Scientist: A phenylalanine on a loop stands out at this site on the target, a phytocyanin domain-containing protein from Linum.

The target sequence is MEQSCFVSSAITALLLLLVHGQSLFAGATTYTVGGLDGWTMEQAKIWPKGKSFKAGDYLEFTYNYEFVNVITTAKKTEYDQCKLPVFGIYQSGRDFIRLHRGHNYFFSGMGGQCQLGFKMAIFAE

The starting minibinder is MELKADADIIEPGEPNHYFAVFMVEDEDGEFVADASFSKKNPTLEEFKKIAKEKFEEFVKKVEEAQ

Modelled complex:
């Protein structure tokens, strides 16, 4: 039985690990975006301040999928223009997204929310 | 162009609630695509089987989009 771990429940390399149900991301951190408030327009602005992120860390997004979603992109142009990418559209209401090295951009693409400032940029070392 | 794909399985604290997280990078390590899904109440072995199928579908879609 795969055991749960709140902070470091990541299992690497699915092709290598489908028979090995153990987390192999040593040093990876999981952050809950917005803490108790979750993924909101206000938390998108303030939550990342003062935090240091590394490639391989996870962000947990929690939200009401009827009203909000999570769009991720590595392209600043898509982020700036609130343009939906081909991949990276999340609508489940609870998602874990792994940070890539460099700029990671997130926004909500529903209801003009991105244009209103529902955006978050994170740099991962 | 050669792509590198991997996936993780996460059980973030609720028993029998699993998340699969997929990522594809190019050969230079640059981000190409990601996806995820979750499921409540499978056994871990059931979830691994489903995740493998969804991972293979995801990788195929990413390759087709290149």
């Amino acid at each position: 039985m795969e055991q749960s771990c709140f902070v470091s429940s990541a299992i690497t390399a699915l092709l290598l690990l489908l028979v090995h149900g153990q987390s192999l991301f040593a040093g990876a951190t999981t952050y809950t975006v917005g803490g108790l408030d979750g993924w909101t327009m206000e938390q998108a602005k303030i939550w990342p301040k003062g935090k240091s992120f590394k490639a391989g860390d996870y962000l947990e997004f929690t939200y009401n999928y009827e009203f909000v979603n999570v769009i991720t992109t590595a392209k600043k142009t898509e982020y700036d223009q609130c343009k939906l990418p081909v991949f990276g559209i999340y609508q489940s209401g609870r998602d874990f997204i792994r940070l890539h090295r460099g700029h990671n951009y997130f926004f909500s693409g529903m209801g003009g929310q991105c244009q209103l400032g529902f955006k978050m940029a994170i740099f991962a070392e | 162009m050669e792509l590198k794909a991997d996936a993780d399985i996460i059980e973030p604290g609720e028993p029998n609630h699993y998340f699969a997280v997929f990522m594809v990078e190019d050969e230079d390590g640059e981000f190409v695509a990601d996806a995820s899904f979750s499921k409540k109440n499978p056994t871990l072995e059931e979830f691994k089987k489903i995740a493998k199928e969804k991972f293979e579908e995801f990788v195929k879609k990413v390759e087709e989009a290149q």

Colleague: That is target Phe87, which meets the binder's helix and third strand. Every structure and effect here is computed by a predictive model, not measured.

Scientist: Binder Asp8 touches target Phe25 and hydrogen-bonds to Tyr58, while binder Asp34 hydrogen-bonds to Tyr90. Does D8I with D34L reduce affinity?

Colleague: Yes, predicted affinity falls sharply, and no reliable pose emerges. Neither replacement side chain can hydrogen-bond, which may contribute.

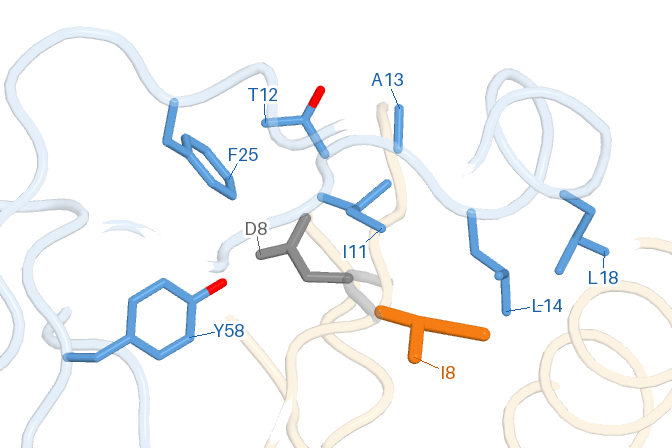
D8I, overlaid on the earlier pose near target Phe25 and Tyr58, with the old side chain gray, the new orange and the target blue. In every panel, a dashed line is a polar contact in that particular model; the discussion ignores those that don't recur across predictions.

Scientist: Binder Met23 lies against target Arg98, and binder Lys61 grazes Phe87. Where does M23W with K61D stand?

Colleague: Far ahead in predicted binding, so it becomes the parent sequence. The binder shifts, Asp61 packs against target Phe87, and Glu25 replaces Asp6 as target Arg98's salt-bridge partner. Trp23 keeps the arginine contact, where its broad ring plausibly suits the flat, charged group.

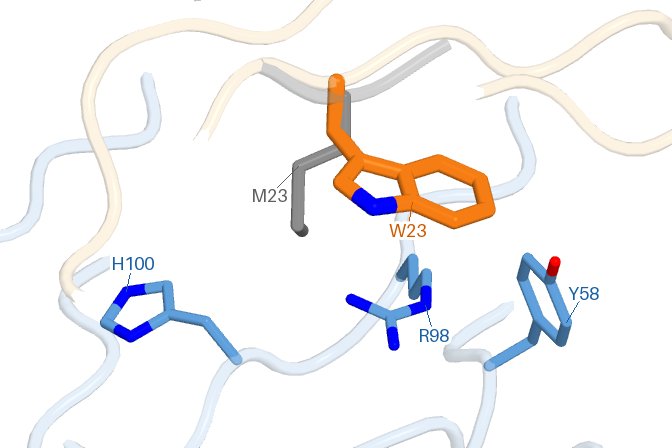
M23W beside target Tyr58, Arg98 and His100.

Scientist: Binder Trp23 rests on target Arg98, and binder Phe31 on Ala74 and His100. Is W23M with F31I stronger or weaker?

Colleague: Much weaker, the prediction says. Ile31 reaches only target His100, and Arg98 pairs with binder Asp6 again. Asp61 is still present, so tryptophan may drive the earlier gain, though Ile31 clouds that inference.

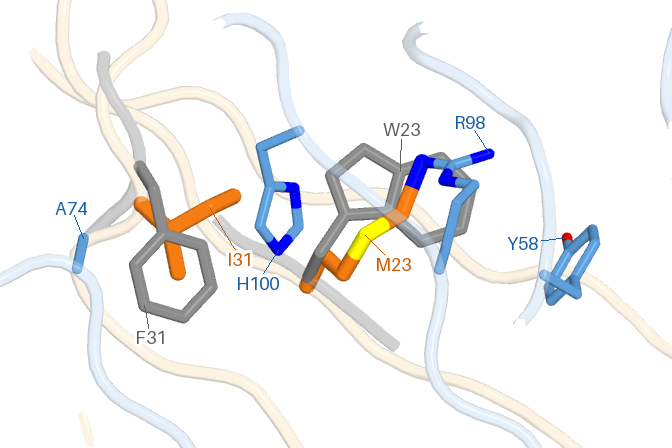
W23M and F31I near target Ala74, Arg98 and His100.

Scientist: Categorise M1T with W23Y. Binder Met1 has no stable contact, and Trp23 meets target Arg98.

Colleague: Affinity-reducing, as modelled. Thr1 brushes target Ser9 and Ala10, and Tyr23 still meets Arg98 in a shifted pose. Perhaps the smaller ring covers it less well.

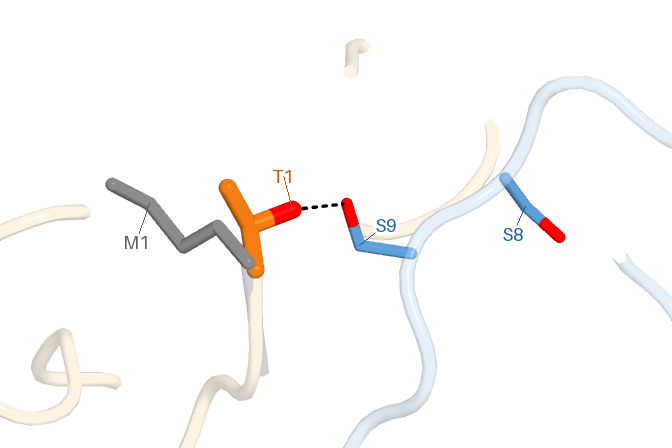
M1T near target Ser8 and Ser9.

Scientist: Binder Val62 contacts target Phe87, and Glu63 has no consistent partner. Does V62I with E63L reduce affinity?

Colleague: Yes, predicted affinity drops. Ile62 keeps target Phe87, but binder Phe58 loses it, and Leu63 finds no partner. Extra bulk may disturb the fit around that ring.

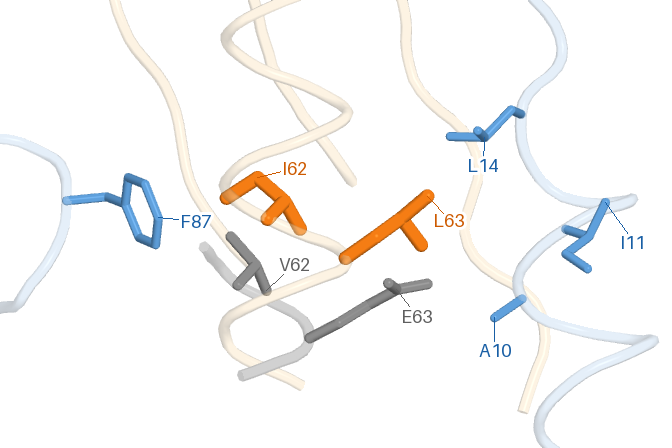
V62I and E63L near target Ile11, Leu14 and Phe87.

Scientist: Binder Glu11 lacks a regular contact, and Phe31 touches target Ala74 and His100. Where does E11D with F31L stand?

Colleague: Ahead in the prediction, making it the parent sequence. Asp11 skims target Val19, His20 and Gly21, while Leu31 keeps only His100. The pose moves, and the contacts don't explain the gain.

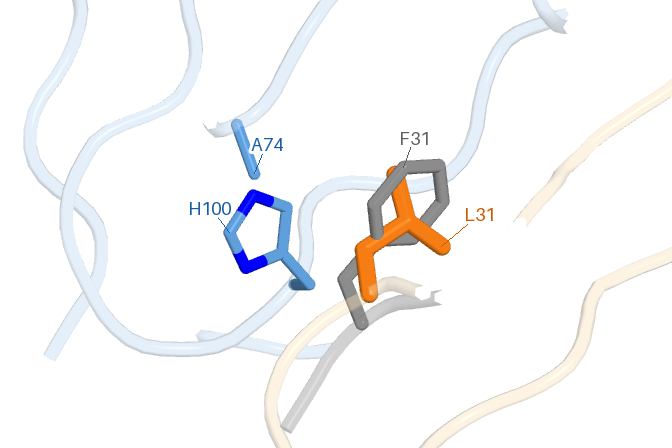
F31L beside target Ala74 and His100.

Scientist: Binder Glu14 and Glu25 form salt bridges with target Arg94 and Arg98, respectively. Is E14Y with E25Q stronger or weaker?

Colleague: About on par, computationally, so the parent stays. Both bridges disappear, while binder Asp8 gains a hydrogen bond to target His20 and binder Pro12 regains Phe96. Either these compensate or the bridges contribute little.

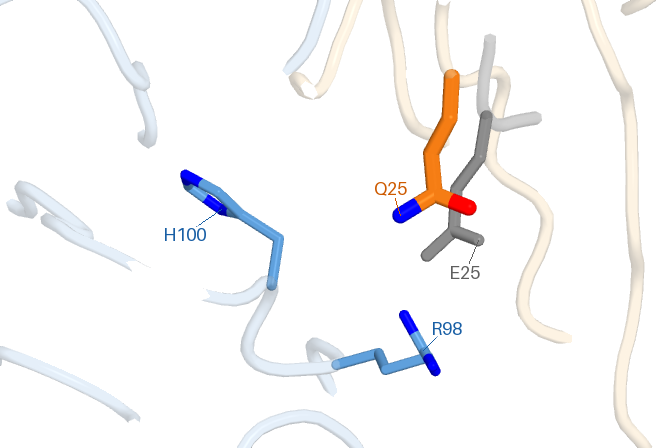
E25Q near target Arg98 and His100.

Scientist: Categorise D34F with E63Y. Binder Asp34 hydrogen-bonds to target Tyr90, and binder Glu63 now touches Ile11.

Colleague: Strongly affinity-reducing, by prediction. Tyr63 only grazes target Phe6. Phe34 reaches target Thr72, Phe87, Gly88 and Tyr90, but binder Ala33 loses Phe87 and Ala35 loses its backbone bond to Tyr90. The bulky ring may displace its neighbours.

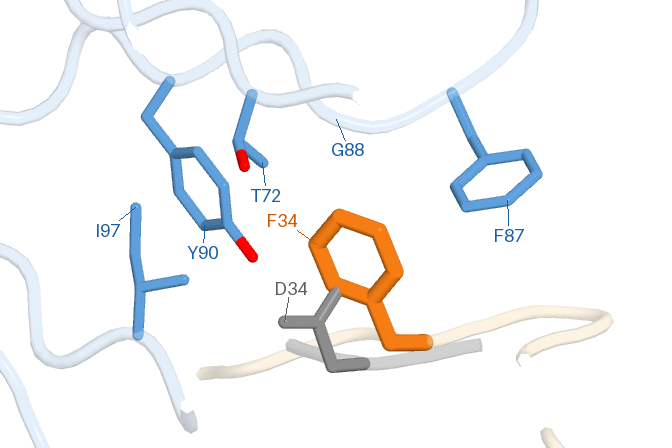
D34F among target Thr72, Phe87, Gly88 and Tyr90.

Scientist: Binder Glu2 brushes target Ala10, and Lys52 has no lasting contact. Does E2W with K52M reduce affinity?

Colleague: No, predicted affinity holds steady, and the parent is kept. Trp2 settles on target Cys5 and Phe6, and Met52 on Leu15, but these greasy contacts bring no apparent net benefit.

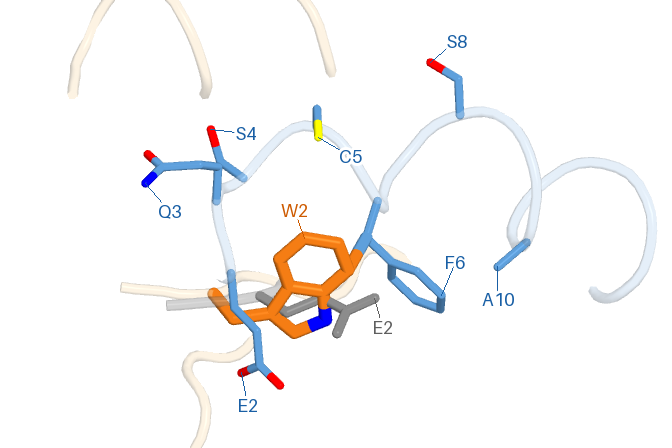
E2W near target Cys5, Phe6 and Ala10.

Scientist: Binder Trp23 sits on target Arg98, and binder Phe55 on Leu15. Where does W23D with F55M stand?

Colleague: Far behind in modelled binding. Met55 keeps target Leu15. Binder Asp23 and Asp8 both pair with target Arg98, replacing Glu25. Charge pairing seems a poor substitute for tryptophan's surface, although Met55 may share the blame.

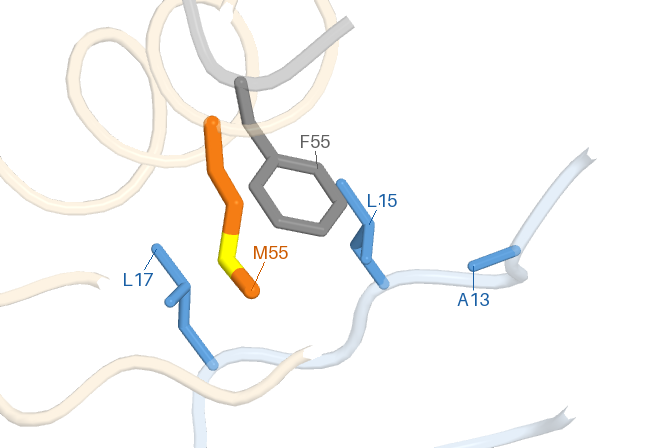
F55M near target Ala13, Leu15 and Leu17.

Scientist: Binder Asp6 skims target Leu14, and binder Leu31 contacts His100. Is D6E with L31I stronger or weaker?

Colleague: Predicted to be weaker. Glu6 still skims target Leu14 and Ile31 adds Ala74, but binder Asp34 packs less against Tyr90. Both Ile31 designs fall behind, so branching close to the backbone may fit poorly.

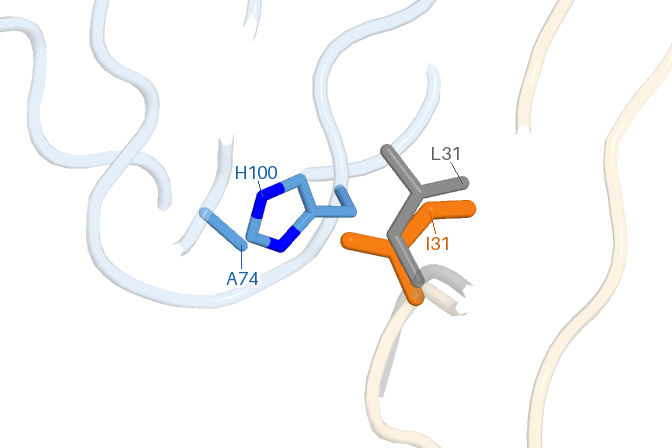
L31I beside target Ala74 and His100.

Scientist: Categorise E2L with D61S. Binder Glu2 grazes target Ala10, and binder Asp61 leans on Phe87.

Colleague: Affinity-neutral in the model, leaving the parent in place. Leu2 has no stable partner and Ser61 only brushes target Phe87, suggesting that aspartate is dispensable there.

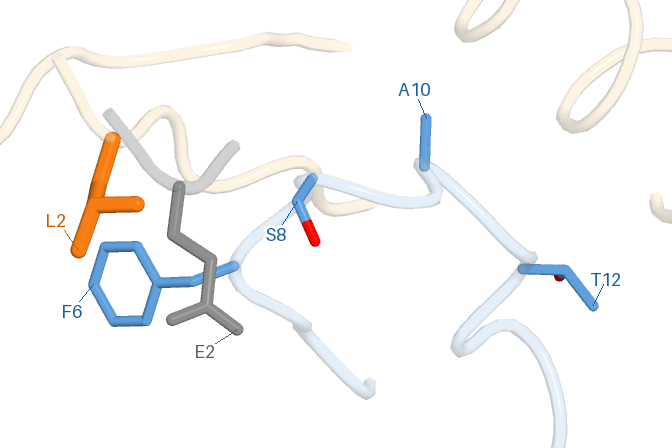
E2L near target Phe6, Ser8 and Ala10.

Scientist: Binder Met1 lightly touches target Phe6, and binder Phe55 rests on Leu15. Does M1F with F55I reduce affinity?

Colleague: Yes, predicted affinity falls steeply. Neither new residue holds a target contact. Phenylalanine at 55 may fill space that isoleucine and methionine cannot, though neither is tried alone.

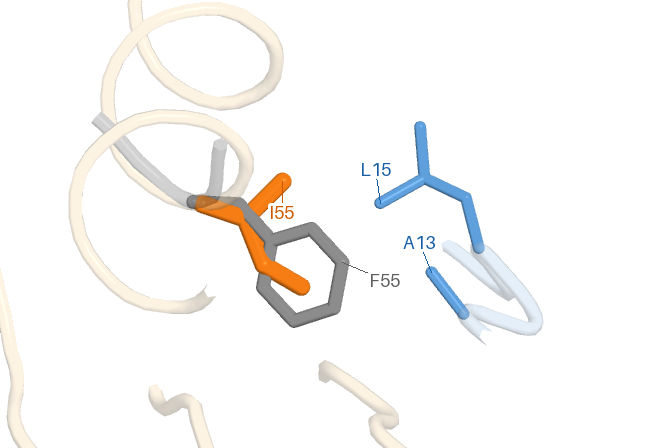
F55I near target Ala13 and Leu15.

Scientist: Binder Lys52 has no regular partner, and Val62 meets target Phe87. Where does K52L with V62A stand?

Colleague: Behind, as predicted binding goes. Leu52 gains target Leu14, but Ala62 scarcely reaches Phe87. Given the isoleucine result, valine may be the best-fitting size.

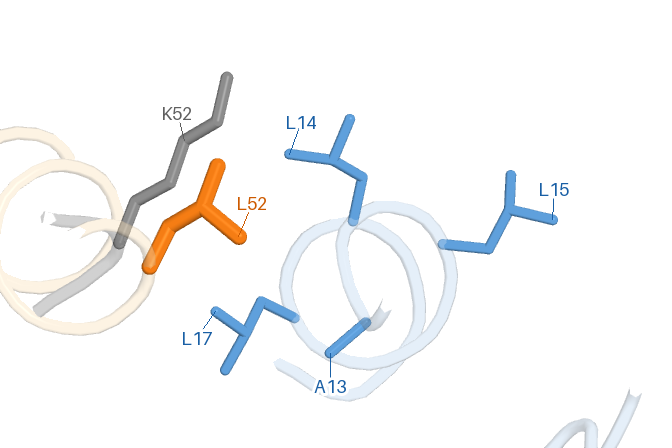
K52L near target Leu14 and Leu15.

Scientist: Binder Met1 brushes target Phe6, and binder Ala33 lies against Phe87. Is M1I with A33M stronger or weaker?

Colleague: Far weaker in the prediction. Ile1 holds no contact. Met33 keeps target Phe87, but binder Val62 loses it and binder Ala35 loses its bond to Tyr90. The longer side chain probably crowds this patch.

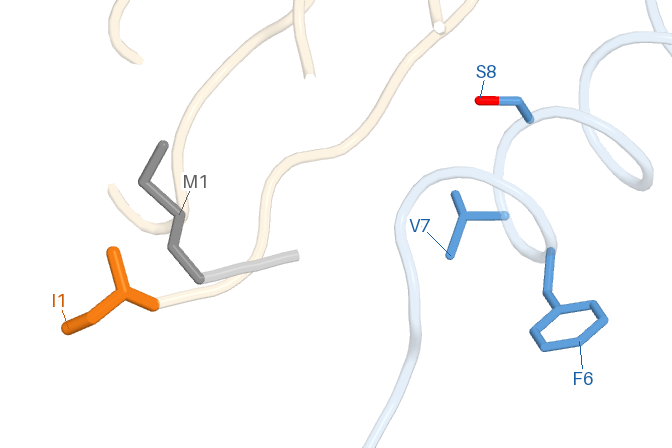
M1I near target Phe6, Val7 and Ser8.

Scientist: Categorise A5D with E63Y. Binder Ala5 grazes target Leu14, and binder Glu63 touches Ile11.

Colleague: Predicted to be affinity-reducing. The pose shifts and both contacts fade. Aspartate may suit this greasy stretch poorly, but every design replacing Glu63 also falls behind.

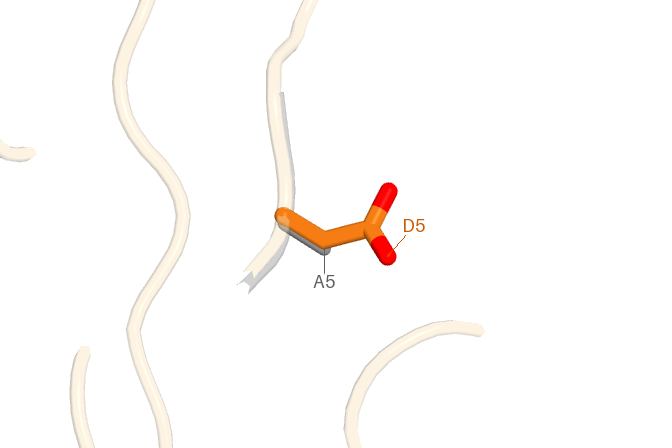
A5D, with the old binder overlaid on the new pose and no target residue near enough to draw.

Scientist: Binder Asp34 hydrogen-bonds to target Tyr90, as does Ala35's backbone. Does D34P with A35G reduce affinity?

Colleague: No, predicted affinity rises, and this becomes the parent sequence. Both bonds go as the binder shifts: Pro34 nestles against target Phe87 and Gly88, while Gly35 only skims Tyr90. Compact proline may fit where leucine and phenylalanine don't, possibly helped by glycine's flexibility.

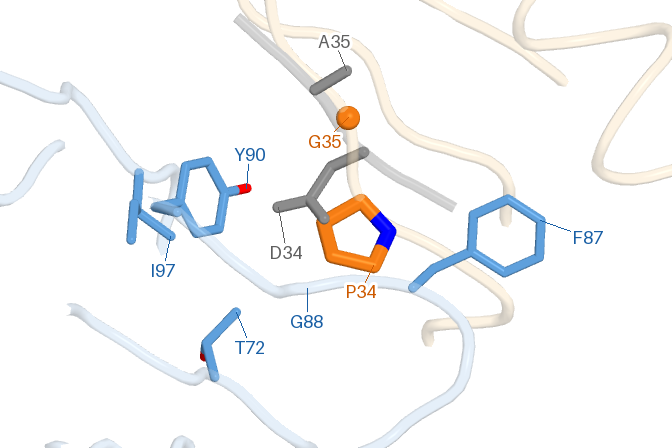
D34P and A35G near target Phe87, Gly88 and Tyr90.

Scientist: Which design is best overall?

Colleague: That one, carrying E11D, M23W, F31L, D34P, A35G and K61D. It is predicted to bind far better than the start, with a confidently modelled interface.

Its sequence is MELKADADIIDPGEPNHYFAVFWVEDEDGELVAPGSFSKKNPTLEEFKKIAKEKFEEFVKDVEEAQ

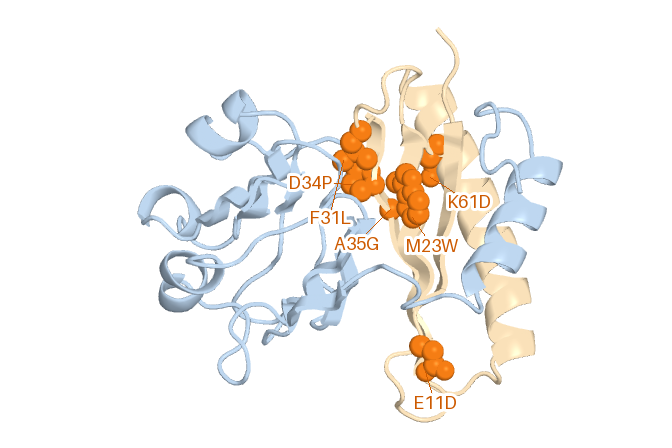
The final complex, with the target pale blue, the binder pale orange and changed side chains as orange spheres.

Scientist: What does this target want from a binder?

Colleague: The predictions favor tryptophan at binder position 23 against target Arg98, and leucine at 31 against His100. Around target Phe87 they favor compact side chains: binder Ala33, Pro34 and Val62, with Gly35 alongside. Binder Ile10, Phe19 and Val21 supply a hydrophobic face for target Phe96, though they go untested. Asp8, hydrogen-bonded to target Tyr58, and Phe55, beside the target's helix, look worth keeping.

The predictions disfavor large side chains at binder positions 33 and 34, isoleucine at 31, and replacing Trp23 or Glu63, while the salt bridges look negotiable. Since changes come in pairs, each preference remains an inference.